# Shaping a minibinder against a DUF302 protein

The target, a DUF302 domain-containing protein from Gemmatimonadaceae: MTLPSPYAVPDLLDRLSALVVARELVVFARIEFSHDATAAGLTLSPMAQLVFGHPRGGTPVLAAAPLAGLELPLRALAWTDADANVWLSYVDPAELQDRYALPDSQAAGLQIIHELCLHAVA

The starting design, a 68-residue minibinder: DPAREMRELLRAARAGYREIRRRENRRRREAEASGDAAAVRRVRRGMRELADGFRETMELIEELFDSQ

In silico complex, binder last:
């Protein structure tokens, strides 16, 4: 899923982070790709990632499907393309479910990323 | 009220898209004034991609509330 954003990358992730916390989820990490590149003397158009999920994590999912740990907890990428457009991208929970053979009950808990990202770009 | 929430989200998404379009139109006009044909092409391509992304955003909003 890839959604256009009227917000710059920092503001977009601040909005998403606030929405995550408002839903009683936890922000586990914020990875500042373009800031890290600048600190290393390199150039990258604004880009950062938010990693978030349930406070207890995904222990039942990971116990049953350990390889899902490659793509969970949930993640969203805020990035700037060559045309200066800003996007919010994330893996569709249906693709995660299919790829890792997740039970419906566990995949249902991942659906919240659609709503969170829609509100973040609104 | 899910119907009201959907309408508010659709309205906000449209407003955001209008703001992006205004910004991109300014960039296109500046590139035209400078004679930078390659920049004009880049802005026009980006505006087409934005229109596609906005359509998908609207479809996702509708799907989200149809499942409730």
């Amino acid at each position: 899923m890839t959604l256009p954003s009227p917000y710059a990358v920092p503001d977009l992730l601040d909005r998403l982070s606030a929405l995550v916390v408002a839903r009683e989820l936890v922000v586990f990490a914020r990875i500042e790709f373009s800031h890290d590149a600048t600190a290393a003397g390199l150039t990258l158009s604004p880009m950062a990632q938010l990693v978030f999920g349930h406070p207890r994590g995904g222990t039942p999912v990971l116990a049953a499907a350990p390889l899902a740990g490659l793509e969970l907890p949930l993640r969203a990428l805020a990035w700037t393309d060559a045309d200066a457009n800003v996007w919010l991208s994330y893996v569709d929970p249906a693709e995660l479910q299919d790829r890792y053979a997740l039970p419906d009950s566990q995949a249902a808990g991942l659906q919240i990323i659609h709503e969170l990202c829609l509100h973040a770009v609104a | 009220d899910p119907a009201r929430e959907m309408r508010e989200l659709l309205r906000a998404a449209r407003a955001g898209y209008r703001e992006i379009r205004r910004r991109e139109n300014r960039r296109r006009r500046e590139a035209e004034a400078s004679g930078d044909a390659a920049a004009v092409r880049r802005v026009r391509r980006g505006m087409r991609e934005l229109a596609d992304g906005f359509r998908e955003t609207m479809e996702l909003i509708e799907e989200l509330f149809d499942s409730q």

The site on the target spans its N-terminal stretch (Met1 to Pro6), a strand-and-loop patch (Asp81 to Trp87), and its C-terminal end, where a helix carries His114, Glu115, Leu118 and His119. The binder meets it with two helices.

Every structure and binding outcome here is a computational estimate, and none has been measured. Each round mutates the best design so far, called the reference, and is compared with it.

## Round 1: positions 5, 20 and 49

With p.Glu5Leu + p.Ile20Leu + p.Glu49Arg, the binder is predicted to bind far less avidly. In the starting design, Glu5 lies near the target's Glu115, Ile20 rests on its Pro6, and Glu49 sits against its Trp87, close to Asp81 and Asp83. Removing like charges looks sensible, but the variant has no reliable modelled pose, and no single mutation can be blamed.

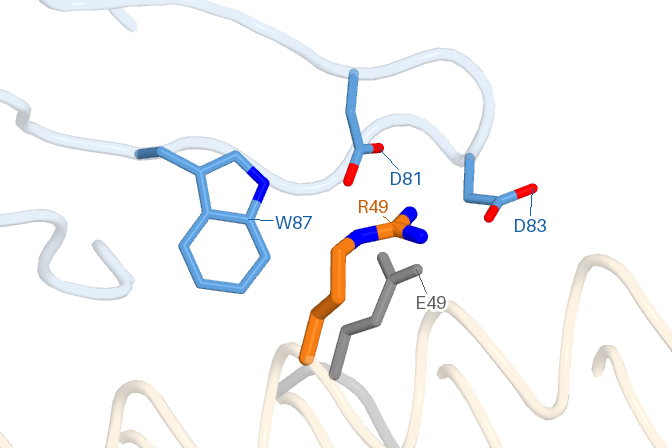
p.Glu49Arg beside the target's Asp81, Asp83 and Trp87, with the old side chain gray, the new one orange and target residues blue. Here and below, any dashes link polar atoms that lie close in one sampled model; the description keeps to bonds found in a majority of the models.

## Round 2: position 49

Trying p.Glu49Gln leaves predicted binding about level. Glutamine keeps the contact with the target's Trp87 and removes the negative charge beside its aspartates, so that repulsion seems to cost little. The starting design remains the reference.

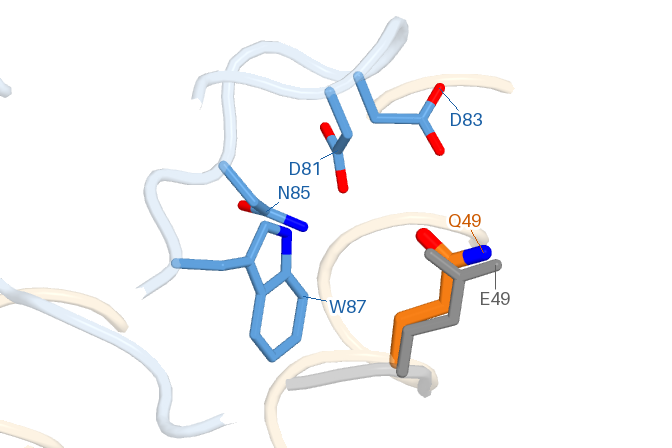
p.Glu49Gln with the target's Asp81, Asp83, Asn85 and Trp87.

## Round 3: positions 50 and 64

If p.Leu50Tyr + p.Leu64Ile is introduced, binding is expected to weaken sharply. Leu50 originally nestles against the target's Asn85 and Trp87, and Leu64 against its Glu115. Tyrosine's bulk or isoleucine's branching might fit poorly, but with no trustworthy pose for the variant, the cause stays open.

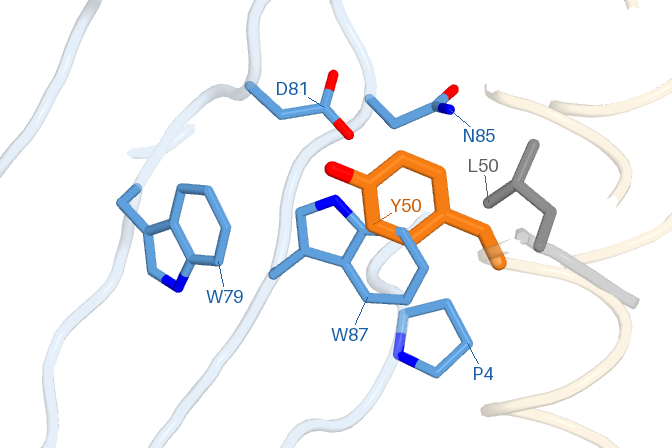
p.Leu50Tyr, laid onto the earlier design's pose, with the target's Pro4, Trp79, Asp81, Asn85 and Trp87.

## Round 4: position 5

With p.Glu5Lys, the binder is predicted to bind less avidly. Reversing the charge near the target's Glu115 could in principle create a salt bridge, yet the lysine finds no lasting partner. The contacts do not explain the drop, and the reference stands.

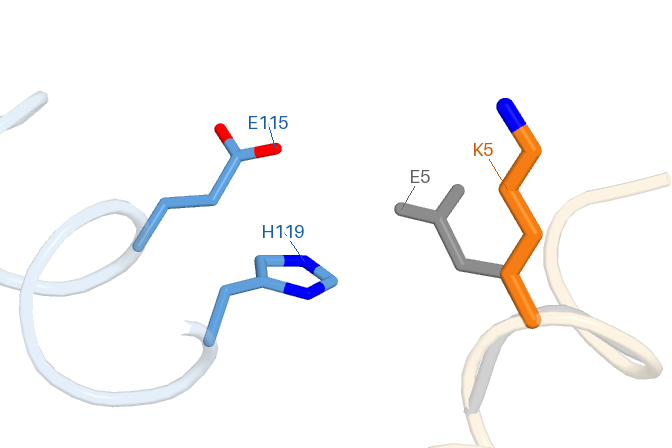
p.Glu5Lys with the target's Glu115 and His119.

## Round 5: positions 2, 57 and 65

Trying p.Pro2Arg + p.Thr57Gln + p.Phe65Tyr raises predicted binding. Neither Pro2 nor Phe65 engages the target consistently. In their place, Arg2 forms a salt bridge with the target's Glu115, while Tyr65 leans on that glutamate and hydrogen-bonds to His119, plausibly through its added hydroxyl. The longer Gln57 settles against the target's Leu3 and Pro4, which threonine only grazes.

Any of these could contribute, and all three enter the new reference.

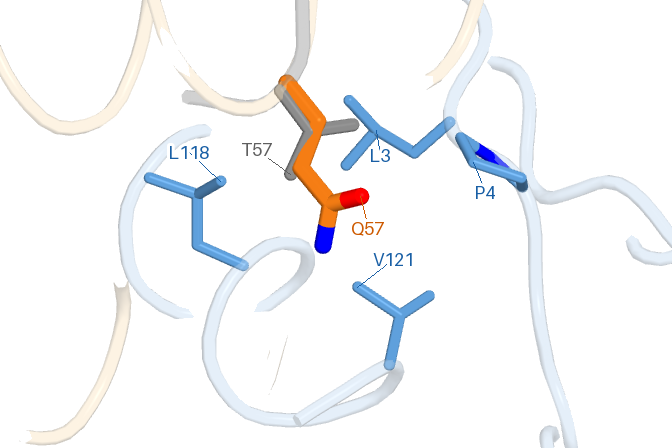
p.Thr57Gln with the target's Leu3, Pro4, Leu118 and Val121.

## Round 6: position 20

If p.Ile20Leu is introduced alone, the model expects binding to improve. Leucine branches farther from the backbone than isoleucine, and here it covers the target's Ser5 as well as Pro6. The binder's Arg23 also gains a hydrogen bond to the Pro6 backbone, although its Leu50 leaves the target's Asn85 and Trp87.

A better fit around this loop is the likely benefit, and Leu20 is carried forward. It was also part of round 1, a reminder that a combination can hide a useful mutation.

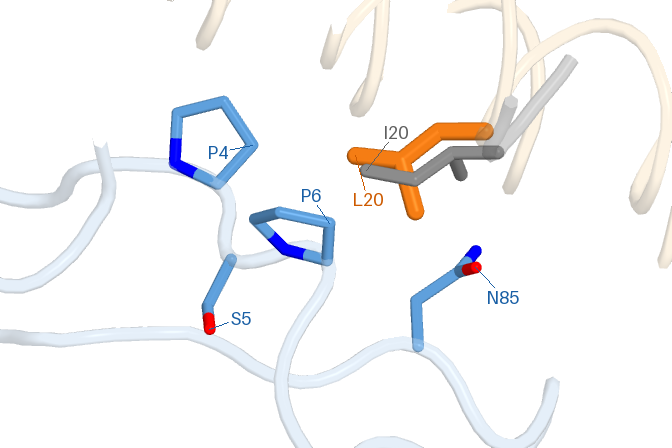
p.Ile20Leu with the target's Pro4, Ser5, Pro6 and Asn85.

## Round 7: position 49

With p.Glu49Gln on the updated reference, the binder is expected to bind much as before. The like charge near the target's Asp81 disappears, and glutamine just brushes Trp87. Neutralizing this position again brings no clear benefit, so Glu49 stays.

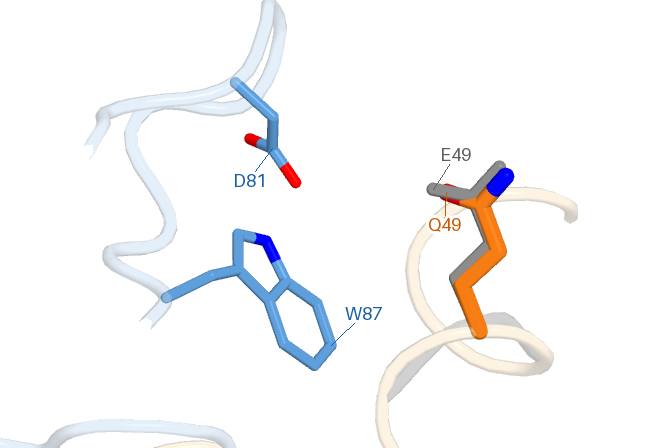
p.Glu49Gln with the target's Asp81 and Trp87.

## Round 8: position 49

Trying p.Glu49Phe lowers predicted binding. The ring replaces the charge near the target's Asp81 and lies against Trp87, as the binder's Leu50 now does too. Meanwhile, the binder's Arg27 loses a hydrogen bond to the target's Asn85. Since glutamine is tolerated, this acidic edge may suit a flexible polar side chain better than a hydrophobic ring. Glu49 is retained.

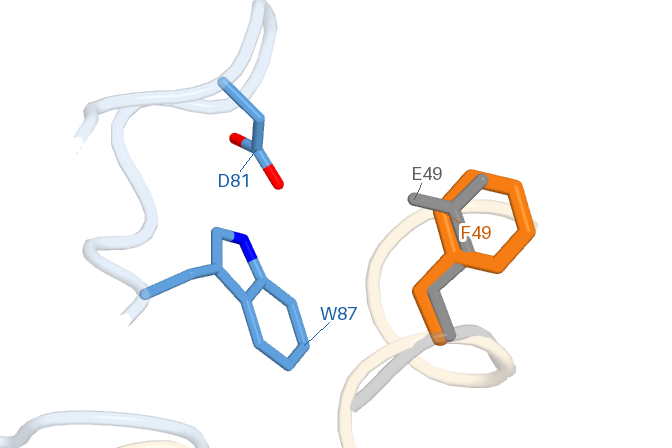
p.Glu49Phe with the target's Asp81 and Trp87.

## Round 9: position 24

If p.Glu24Leu is introduced, binding should stay about the same, per the model. Glu24 hydrogen-bonds to the target's Asn85 but sits near its Asp83. Leucine trades both the bond and the repulsion for simple contact with Asn85, and the effects may cancel.

Arg27 again loses its bond to Asn85, so that loss alone probably does not explain round 8. The reference is unchanged.

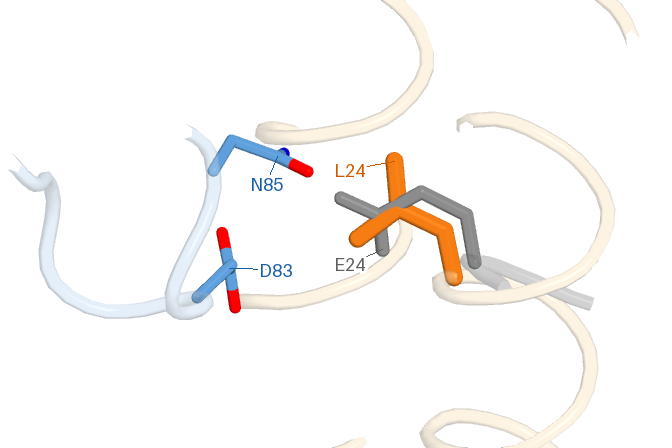
p.Glu24Leu with the target's Asp83 and Asn85.

## Round 10: positions 5, 9 and 20

With p.Glu5Gln + p.Leu9Ala + p.Leu20Phe, predicted binding is far weaker. In the reference, Glu5 hydrogen-bonds to the target's His119, Leu9 touches its Leu118 and His119, and Leu20 covers its Ser5 and Pro6. Alanine could leave a gap and phenylalanine could crowd the loop, but no convincing pose emerges to test either idea.

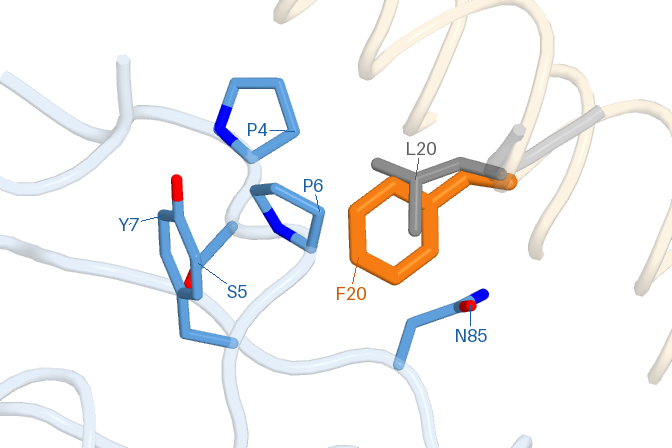
p.Leu20Phe, laid onto the earlier design's pose, with the target's Pro4, Ser5, Pro6, Tyr7 and Asn85.

## Round 11: positions 24 and 64

Trying p.Glu24Ser + p.Leu64Val strengthens binding in the model. Serine removes the charge near the target's Asp83 and only skims Asn85. Valine, though smaller than leucine, keeps contact with the target's His114 and Glu115 and adds Leu118. The binder's Glu49 and Leu50 both return to the target's Trp87, and Leu50 to Asn85.

Smaller side chains may let the helices seat more closely, though their separate effects are unknown. Both join the reference.

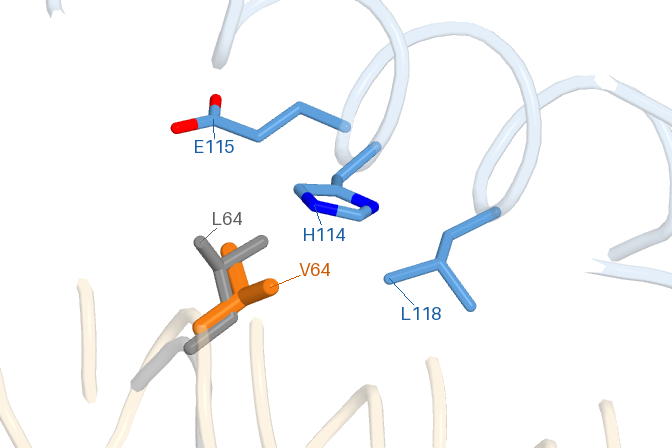
p.Leu64Val with the target's His114, Glu115 and Leu118.

## Round 12: position 23

If p.Arg23Gly is introduced, binding is predicted to fall steeply. Arginine's hydrogen bond to the backbone of the target's Pro6 vanishes, and glycine makes no stable contact. That bond may be an anchor, though glycine can also destabilize a helix. Arg23 stays.

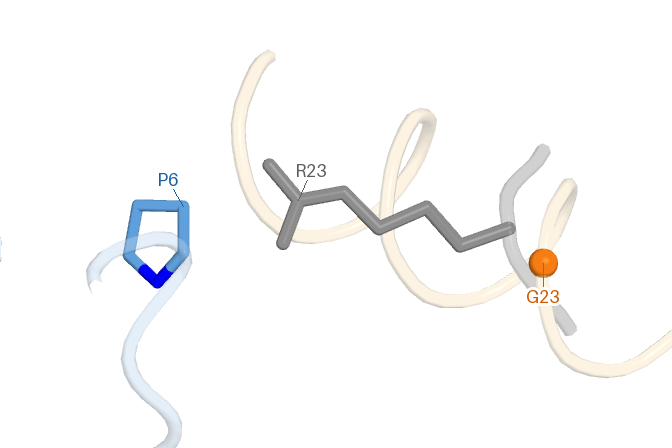
p.Arg23Gly with the target's Pro6.

## Round 13: positions 43, 60 and 64

With p.Val43Tyr + p.Leu60Phe + p.Val64Thr, the binder is expected to bind much less avidly. The aromatics reach the same target residues as their predecessors: Asp83 for Tyr43, and Met1, His114 and Leu118 for Phe60. Threonine, a polar counterpart of valine, keeps only Leu118.

The binder's Arg42 gains a salt bridge to the target's Asp83, but its Tyr65 loses the hydrogen bond to His119. A poorer fit along the target's helix is plausible, and the set is dropped.

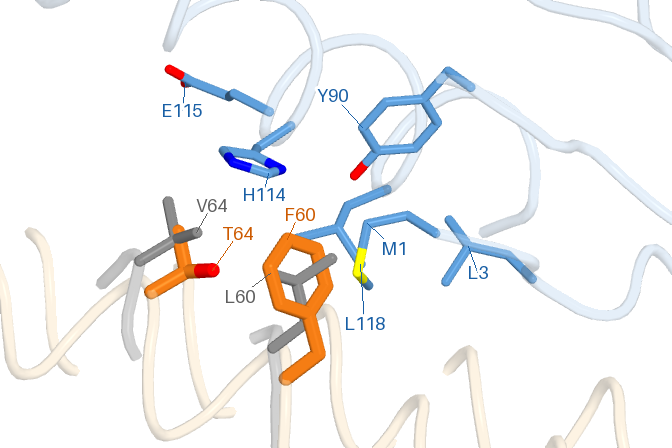
p.Leu60Phe + p.Val64Thr with the target's Met1, Leu3, Tyr90, His114, Glu115 and Leu118.

## Round 14: positions 9, 49 and 54

Trying p.Leu9Phe + p.Glu49Val + p.Phe54Thr sends predicted binding down sharply. Phe9 keeps the target's His119 and adds Ala122, Val49 still meets its Trp87, and position 54 remains marginal at its Pro4. However, the binder's Glu5 loses its hold on His119. The larger ring may displace it, though the other mutations could matter as much.

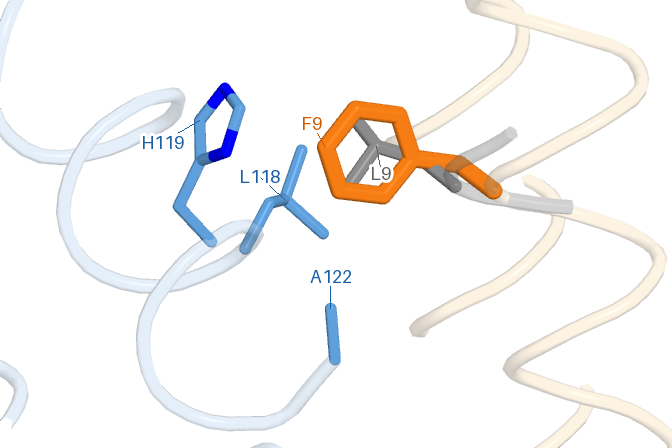
p.Leu9Phe with the target's Leu118, His119 and Ala122.

## Round 15: positions 38, 46 and 57

If p.Ala38Glu + p.Gly46Arg + p.Gln57Thr is introduced, binding is expected to weaken. Position 38 stays clear of the target. Arg46 forms salt bridges with the target's Asp81 and Asp83, where glycine makes only slight contact. But Thr57 loosens the contact with the target's Leu3 and Pro4, and the binder's Leu50 leaves Asn85. The new charge pairs apparently cannot offset the rest, so the reference holds.

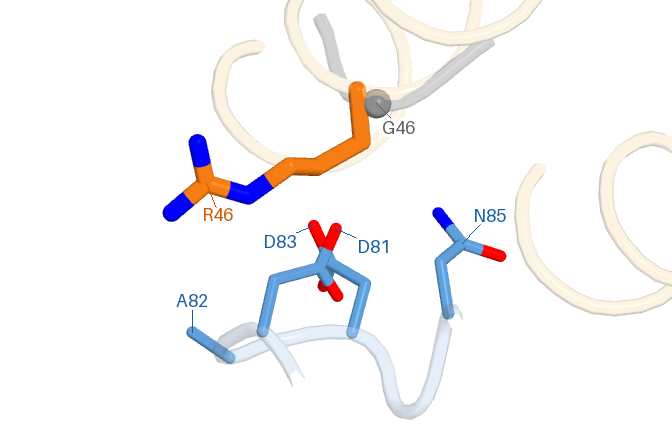
p.Gly46Arg with the target's Asp81, Ala82, Asp83 and Asn85.

## Round 16: positions 12, 23 and 56

With p.Ala12Val + p.Arg23Met + p.Glu56Tyr, the binder is predicted to bind far less avidly. Val12 keeps alanine's contact with the target's Ala122, and Tyr56 gains its Met1 and Leu3. Methionine cannot donate arginine's hydrogen bond to the target's Pro6, and the binder's Leu20 and Leu60 lose Ser5 and His114, respectively. This echoes round 12, although Met23 is not tested alone.

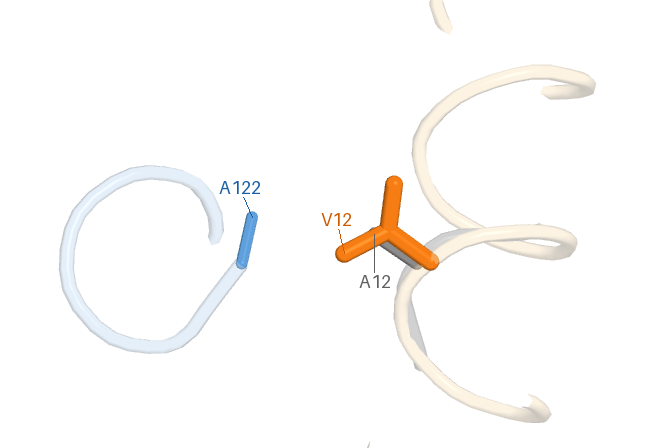
p.Ala12Val with the target's Ala122.

## What this target wants

The best design comes from round 11 and carries p.Pro2Arg + p.Ile20Leu + p.Glu24Ser + p.Thr57Gln + p.Leu64Val + p.Phe65Tyr. Its modelled interface is confident, and its predicted binding is far better than the starting design's.

The final sequence: DRAREMRELLRAARAGYRELRRRSNRRRREAEASGDAAAVRRVRRGMRELADGFREQMELIEEVYDSQ

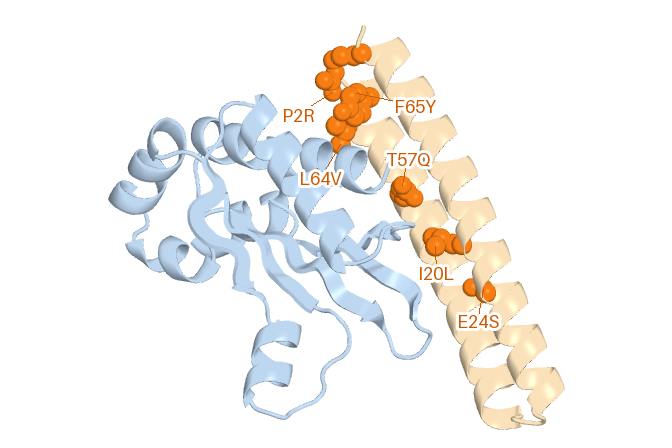
The final complex, with the target pale blue, the binder pale orange and side chains that differ from the start as orange spheres.

At the target's N-terminal stretch, the predictions favor the binder's Leu20 over Ser5 and Pro6, with Arg23 donating a hydrogen bond to the backbone. These have the clearest support from single mutations. Gln57 supplies the reach to the target's Leu3 and Pro4.

Along the target's C-terminal helix, they favor aliphatic side chains at binder positions 9, 60, 61 and 64, bordered by polar partners: Arg2 for the target's Glu115, and Glu5 and Tyr65 for its His119. At the acidic patch, the favored design uses Arg27 to pair with the target's Asp83, Leu50 against its Trp87, a small Ser24, and a polar residue at 49.

The predictions argue against losing Arg23, or placing lysine at 5 or phenylalanine at 49. Aromatics at 9, 20, 43, 50, 56 and 60 also deserve caution, though they appear only in combinations. Removing a like charge or adding a salt bridge does not by itself guarantee better predicted binding.